Q: The target is a PqqD family peptide modification chaperone from Candidatus Aenigmatarchaeota archaeon.

Target sequence: MLENKKPLLAKNLKIIEYVGILYATFDGERIWEIDRGTYAVMRMCDGKKTVKEIAKEIAEKIDSTVEDVLPTLERILTDLEKHKFITFL

Starting nanobody, numbered sequentially along the chain: QVQLQESGGGLVQAGGSLRLSCAASGRTANILSMAWFRQTPGKEREFVAAIDLILGETLYADSVKGRLTISRGNAKNTVSLQMNVLKPDDTAVYYCAAQPGKILDERDYWGQGTQVTVSS

Predicted complex (target, then binder):
């Protein structure tokens, strides 16, 4: 189950902010524009917290529940893994 | 599809205040952040403020810091822009934008804009 996995941000991914817009790149040749919500999740992917633990932190911070947060979080993490921005441990 | 509806624009004297609101409707489950931009005729659209809908962290353009405040609204996928100490230079059409996730190959959604006019 995804919620027990530990997402880890790729160490070679670079994040650049320019004029209020965030970009991600590995090598400067291919560049993805990323949104601030996705970036917030990426910053929590330390390879130590489980997906469920990340959901709990978000839920507490925005005064919500894990049940409400987890589906959106799992979608974000799945897309990050697809782009190789994270791996699951 | 996501639809964005701005409200709260109008005419105000310099030094005055306005509160803009933006509500997202439709397929909103995947909206991850919302932002305000503004545009005057003949100029490029200018970033004003953004808030992520994950942690609630905010970012402001230098030109508006301390005067404009973006916040989450009472309803899910709603944001407000509190605009204080308004200047004639703040006159613009203000656009709400919603971001479902750029790396998901989804386009941002934009409202039609609301006019803010600040008179001397």
């Amino acid at each position: 189950m995804l919620e027990n996995k530990k997402p880890l941000l790729a160490k070679n991914l670079k994040i650049i902010e320019y004029v209020g817009i965030l970009y991600a790149t590995f090598d400067g040749e291919r560049i993805w524009e990323i949104d601030r919500g996705t970036y917030a999740v990426m910053r929590m992917c330390d390879g130590k917290k489980t997906v469920k633990e990340i959901a709990k932190e978000i839920a507490e911070k925005i005064d919500s529940t894990v049940e409400d947060v987890l589906p959106t979080l799992e979608r974000i993490l799945t897309d990050l893994e697809k782009h190789k921005f994270i791996t699951f441990l | 599809q996501v639809q964005l509806q701005e409200s709260g624009g109008g005419l105000v004297q310099a030094g005055g205040s306005l509160r803009l609101s933006c509500a997202a409707s439709g397929r909103t489950a995947n909206i991850l952040s919302m932002a305000w931009f503004r545009q005057t005729p003949g100029k490029e659209r200018e970033f004003v403020a953004a808030i992520d809908l994950i942690l609630g962290e905010t970012l402001y353009a230098d030109s508006v810091k301390g005067r404009l405040t973006i916040s989450r609204g009472n309803a899910k996928n709603t944001v407000s822009l509190q605009m204080n100490v308004l200047k004639p230079d703040d006159t613009a059409v203000y656009y709400c934008a919603a971001q479902p996730g750029k790396i998901l190959d989804e386009r941002d959604y934009w409202g039609q804009g609301t006019q803010v006019t600040v008179s001397s």

All structures and effects on binding here are computed predictions, not laboratory measurements.

What happens when the binder takes S33Y in CDR1 and K102Y in CDR3?

A: The pair is predicted to be damaging. Binder S33 only grazes target D35, R36 and G37, while binder K102 lies along target E33, I34 and D35 and forms a salt bridge with E33. Tyrosine cannot keep that charge pair, but the mutant has no reliable placement, so the cause is uncertain.

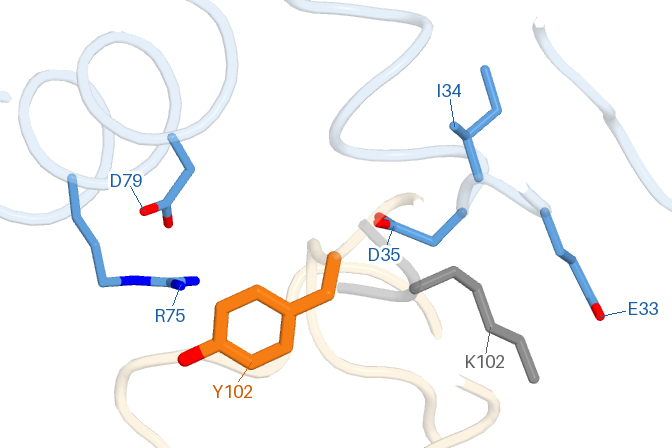
K102Y overlaid on the earlier pose near target E33, I34 and D35, with the old side chain gray, the new one orange and target residues blue. Here and below, any dashes link polar atoms that lie close in one sampled model; the description keeps to bonds found in a majority of the models.

Q: What about N30E, L32S and I54T?

A: They are computed to be unfavorable. Binder N30 hydrogen-bonds to target R75, L32 rests on target D35, G37 and I76, and I54 meets target G37, A40, V41 and I58. Polar replacements may suit these largely nonpolar patches poorly, though the new contacts are unresolved.

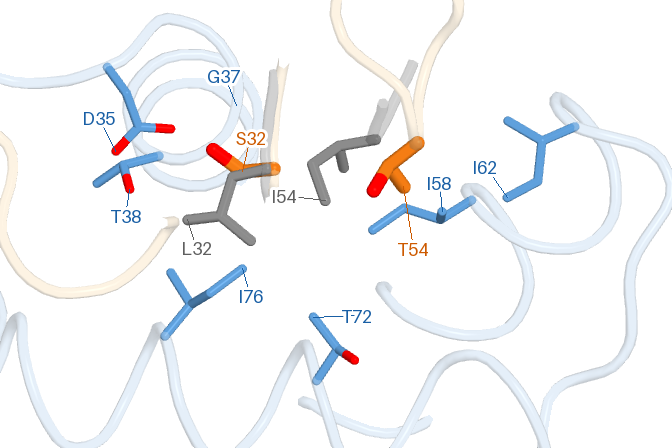
I54T and L32S overlaid on the earlier pose near target G37, I58 and I76.

Q: And D52R, L55H and L59I, all in CDR2?

A: This mutant is predicted to destabilize the complex. Binder D52 and L59 lean on target R36, and L55 on target A40 and K61. An arginine beside R36 could repel it, but no dependable pose confirms this.

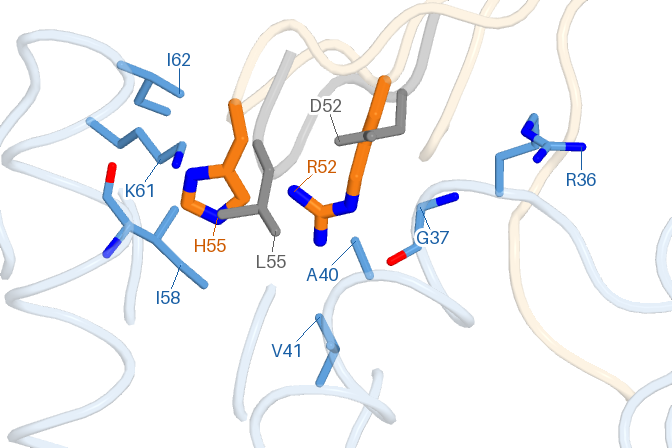
D52R and L55H overlaid on the earlier pose near target R36, A40 and K61.

Q: How do L32I and A50V fare?

A: They are predicted to be damaging, so the start remains the best design so far. Binder L32 sits against target G37 and its neighbors, and A50 skims target R36. Branching close to the backbone may fit badly, although the mutant cannot be placed with confidence.

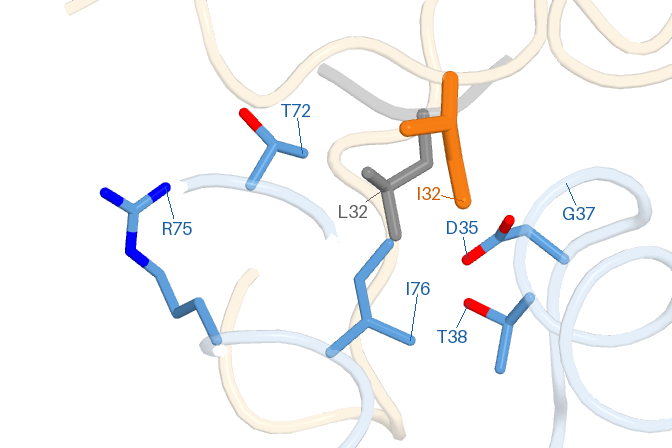
L32I beside target D35, G37 and I76.

Q: What do G56D and E106P do?

A: Together they are predicted to be advantageous, and both are kept. Neither original residue holds a steady contact, nor does the new D56, but P106 settles against target E33, I34 and D35. Binder Q99 gains a hydrogen bond to the target R36 backbone, while K102 loses its salt bridge. Proline may reshape CDR3, but neither change is tested alone.

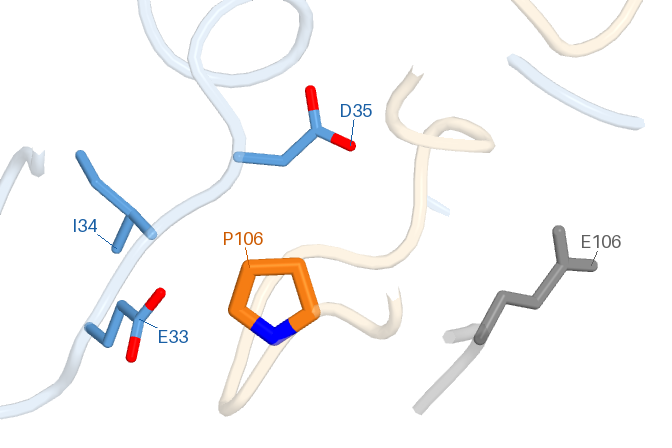
E106P near target E33, I34 and D35, with the old binder overlaid on the new pose.

Q: And G101P in CDR3?

A: It is predicted to stabilize the complex greatly and joins the best design so far. Glycine's backbone hydrogen bond to target D35 gives way to proline packing against target D35 and I76. Binder Q99 switches its hydrogen bond to target E33, I103 gains a backbone hydrogen bond to target R75, and L55 reaches target M44. The ring plausibly fills space while stiffening the loop.

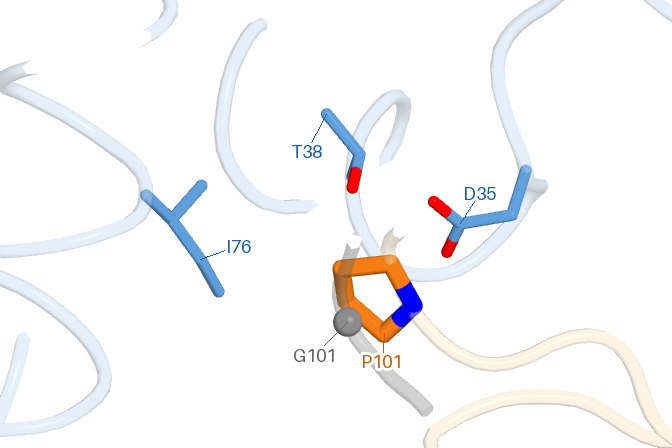
G101P beside target D35, T38 and I76.

Q: What does L55F do in CDR2?

A: It is computed to be strongly unfavorable. Phenylalanine touches target A40, R43 and M44, just as leucine does. Elsewhere, despite some new contacts, binder F47, Q99 and P101 lose their hold on target V19, E33 and D35, respectively. The larger ring may nudge the binder out of position.

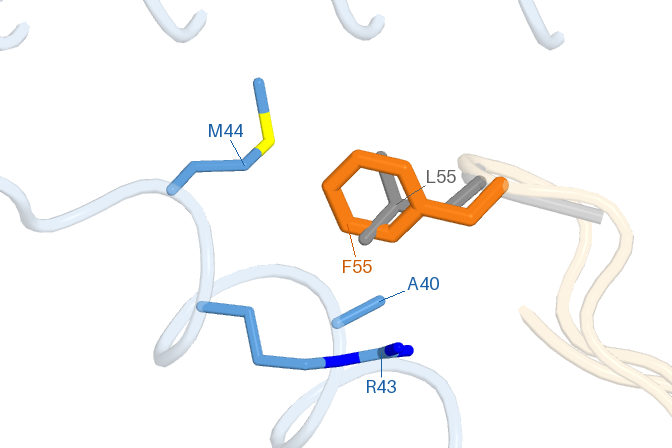
L55F beside target A40, R43 and M44.

Q: How about E57D, K102S and D105K?

A: The combination is predicted to be damaging. Binder D57 keeps the salt bridge to target R43 but loses glutamate's packing there. S102 adds a backbone hydrogen bond to target D35, which lysine only brushed, and position 105 has no lasting contact either way. Binder L55, Q99 and P101 also lose contacts, which may contribute.

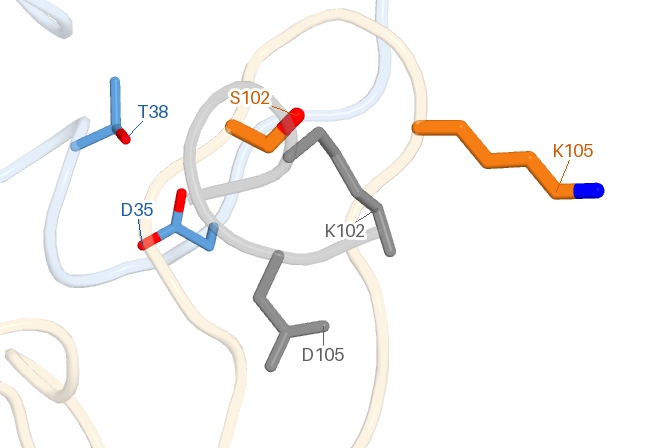
K102S and D105K with target D35 and T38.

Q: What follows from L53K, P100S and P101V?

A: They are predicted to destabilize the complex severely. Binder K53 rests more firmly on target I62 than leucine did, and position 100 still just skims target D35. V101 keeps target I76 but gives up D35, and binder Q99 loses target E33. Removing the ring at 101 is a plausible cause, though not an isolated one.

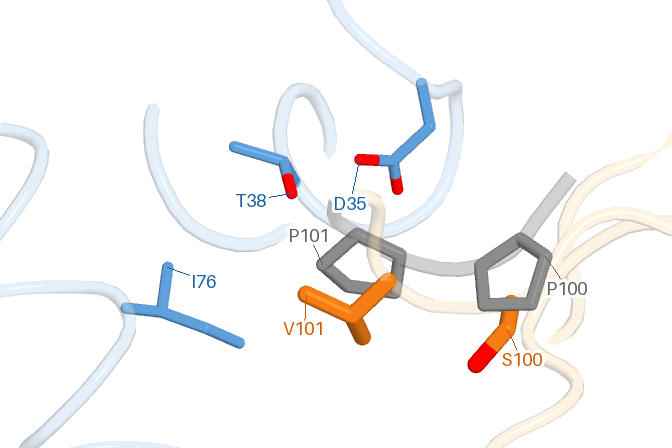
P101V and P100S near target D35, T38 and I76.

Q: And E57D, Q99G and I103V?

A: This mutant is computed to be highly unfavorable. Glycine at 99 loses the hydrogen bond to target E33 and most contact with target D35. The binder shifts, V103 retains target D79 but not R75 or I76, and D57 keeps only its salt bridge. A more flexible CDR3 may be responsible.

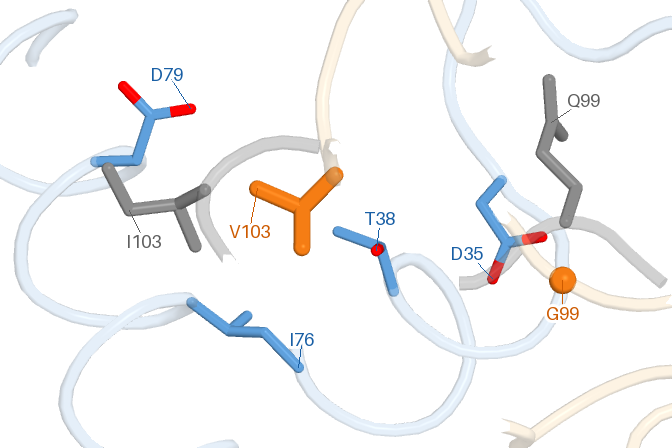
I103V and Q99G near target D35, I76 and D79, with the old binder overlaid on the new pose.

Q: What about E57D, K102S and I103V?

A: These are computed to be favorable, and all three are carried forward. The contacts do not explain why: binder D57 still pairs with target R43, position 102 still grazes target D35, and V103 still meets target R75, I76 and D79. With D105K in place of I103V the set is predicted to be damaging, so context matters.

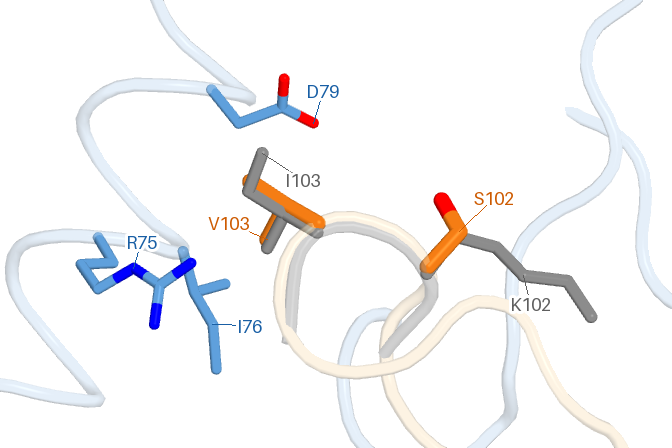
I103V and K102S near target R75, I76 and D79.

Q: How do N30G, L55F and D108Y fare?

A: They are predicted to be damaging. Locally little differs: binder position 30 skims target T72, F55 keeps leucine's partners, and 108 stays unengaged. However, binder F47, D52 and D57 lose packing against target V19, R36 and R43, respectively, which may outweigh new backbone hydrogen bonds from S102.

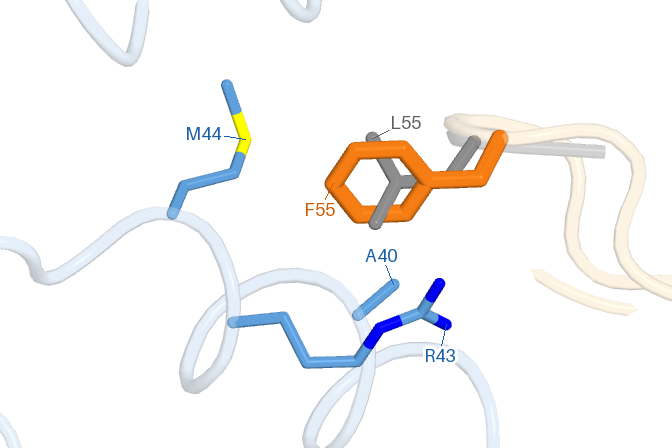
L55F against target A40, R43 and M44.

Q: And L59R with P101Y?

A: The pair is predicted to destabilize the complex greatly. Binder R59 keeps leucine's contacts and adds a salt bridge to target E17, but brings positive charge close to target R36. Y101 leaves target D35 for T38 and D79 while keeping I76, and binder D52 loses its salt bridge to target R43. Repulsion and the missing proline could both contribute.

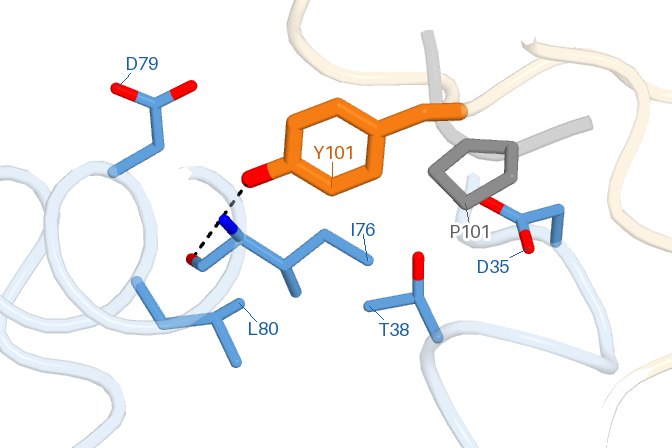
P101Y among target D35, T38, I76 and D79.

Q: What do N30G, L32F and L55F do?

A: They are computed to be unfavorable. Binder L32 touches only target G37, whereas F32 also reaches target V41, I58, I62 and T72. Positions 30 and 55 keep their partners, but the binder moves and its D52 loses the salt bridge to target R43. Extra local packing apparently need not improve the whole fit.

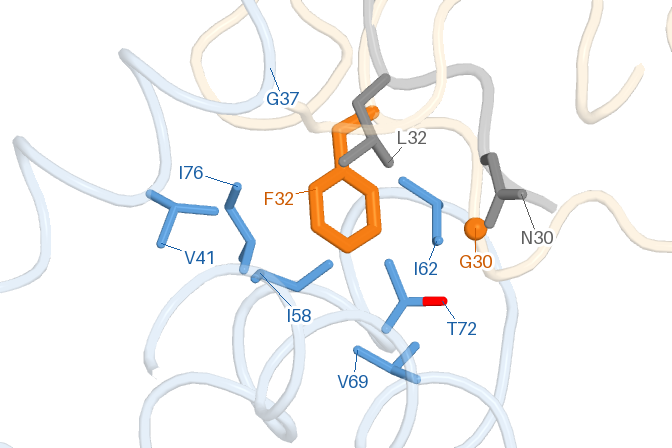
L32F and N30G near target G37, V41, I58, I62 and T72.

Q: What about L104G in CDR3?

A: It is predicted to be tolerated, with no clear gain, and is not kept. Leucine's packing against target T72, R75 and I76 is replaced by a hydrogen bond between glycine's backbone and that of target E33. This and new CDR1 contacts may offset losses that include binder Q99 with target E33 and binder P101 with target D35.

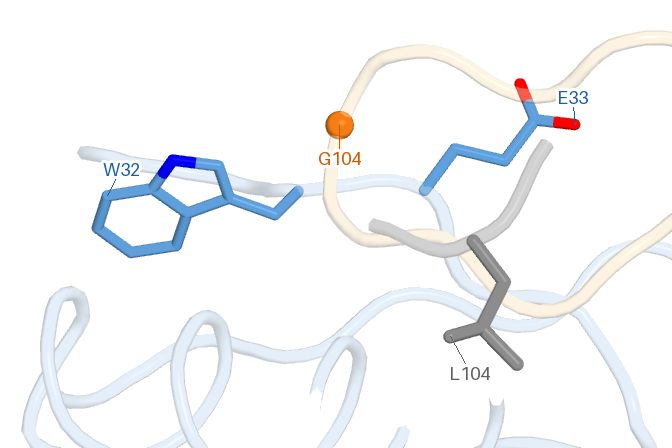
L104G near target W32 and E33, with the old binder overlaid on the new pose.

Q: And L55F, L104G and D105K together?

A: This mutant is also predicted to be tolerated, leaving the best design so far unchanged. Binder G104 makes the same trade, F55 keeps leucine's partners, and 105 remains unengaged. Perhaps a looser CDR3 accommodates the phenylalanine.

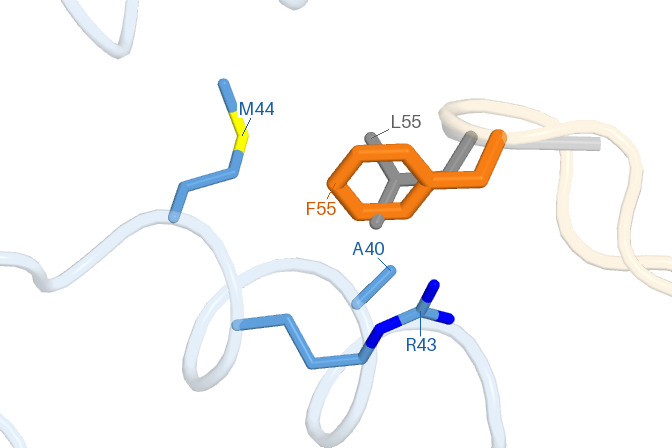
L55F next to target A40, R43 and M44.

Q: How about N30T, S33P and L104A?

A: They are predicted to be severely damaging. Binder N30 grazes target T72, S33 rests on target R36, and L104 covers target T72, R75 and I76. Proline might distort CDR1 and alanine offers less surface, but there is no trustworthy pose to check.

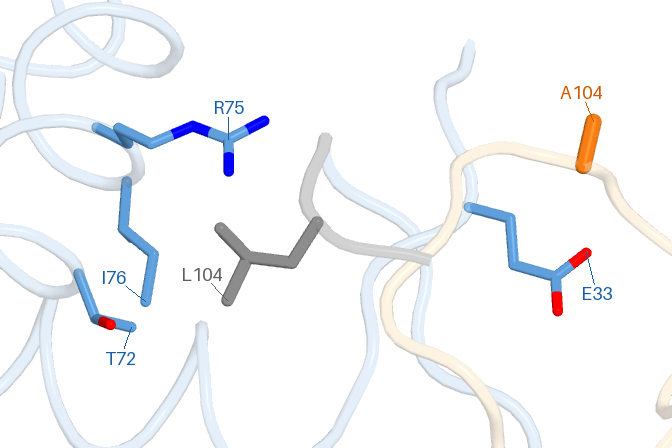
L104A overlaid on the earlier pose near target T72, R75 and I76.

Q: And N30T, S33R and L55F?

A: The set is computed to be strongly unfavorable. Each changed position keeps its partners, yet binder F47 loses target V19 and G20, and binder D52 loses target R36. The new arginine may crowd R36, though L55F alone already carries a large predicted penalty.

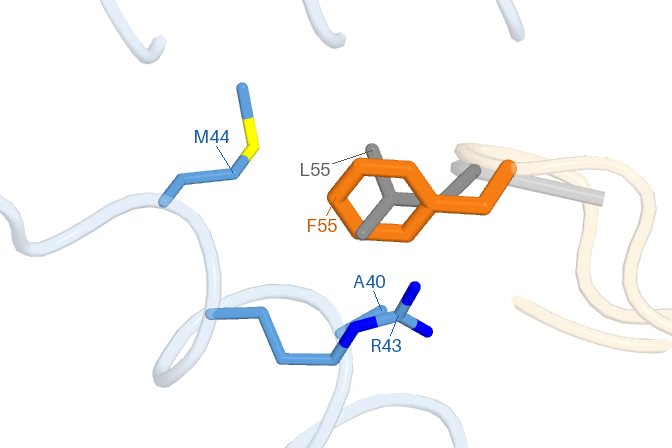
L55F with target A40, R43 and M44.

Q: Which design comes out best overall?

A: The one carrying G56D, E57D, G101P, K102S, I103V and E106P. It is computed to be far more favorable than the start, with a confidently modelled interface.

Its sequence: QVQLQESGGGLVQAGGSLRLSCAASGRTANILSMAWFRQTPGKEREFVAAIDLILDDTLYADSVKGRLTISRGNAKNTVSLQMNVLKPDDTAVYYCAAQPPSVLDPRDYWGQGTQVTVSS

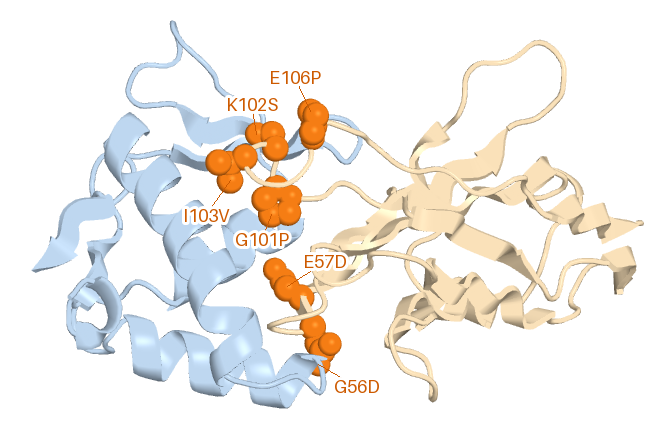
The whole final complex, with the target pale blue, the binder pale orange and side chains that differ from the start as orange spheres.

Q: What does this target want from a binder?

A: The predictions most clearly favor proline at binder position 101, against target D35 and I76. Around it they favor glutamine at 99 to hydrogen-bond with target E33, and aliphatic residues at 103 and 104 along the target helix from T72 to D79, although glycine is tolerated at 104. Binder S102 and P106 are supported only in combinations.

In CDR2, the favored pattern is acidic residues around an aliphatic center. Binder D52 and D57 pair with target R43, and D56 with target K61, while I54 and L55 cover target A40, M44 and I58. Small binder residues S33 and A50, along with L59, sit against target R36, and framework F47 rests on target V19 and G20.

The predictions argue against replacing binder P101 and, in most settings, against phenylalanine at 55. From combined changes only, they also disfavor positive charge near target R36, bulky residues or proline at binder 33, glycine at 99, and replacing binder L32.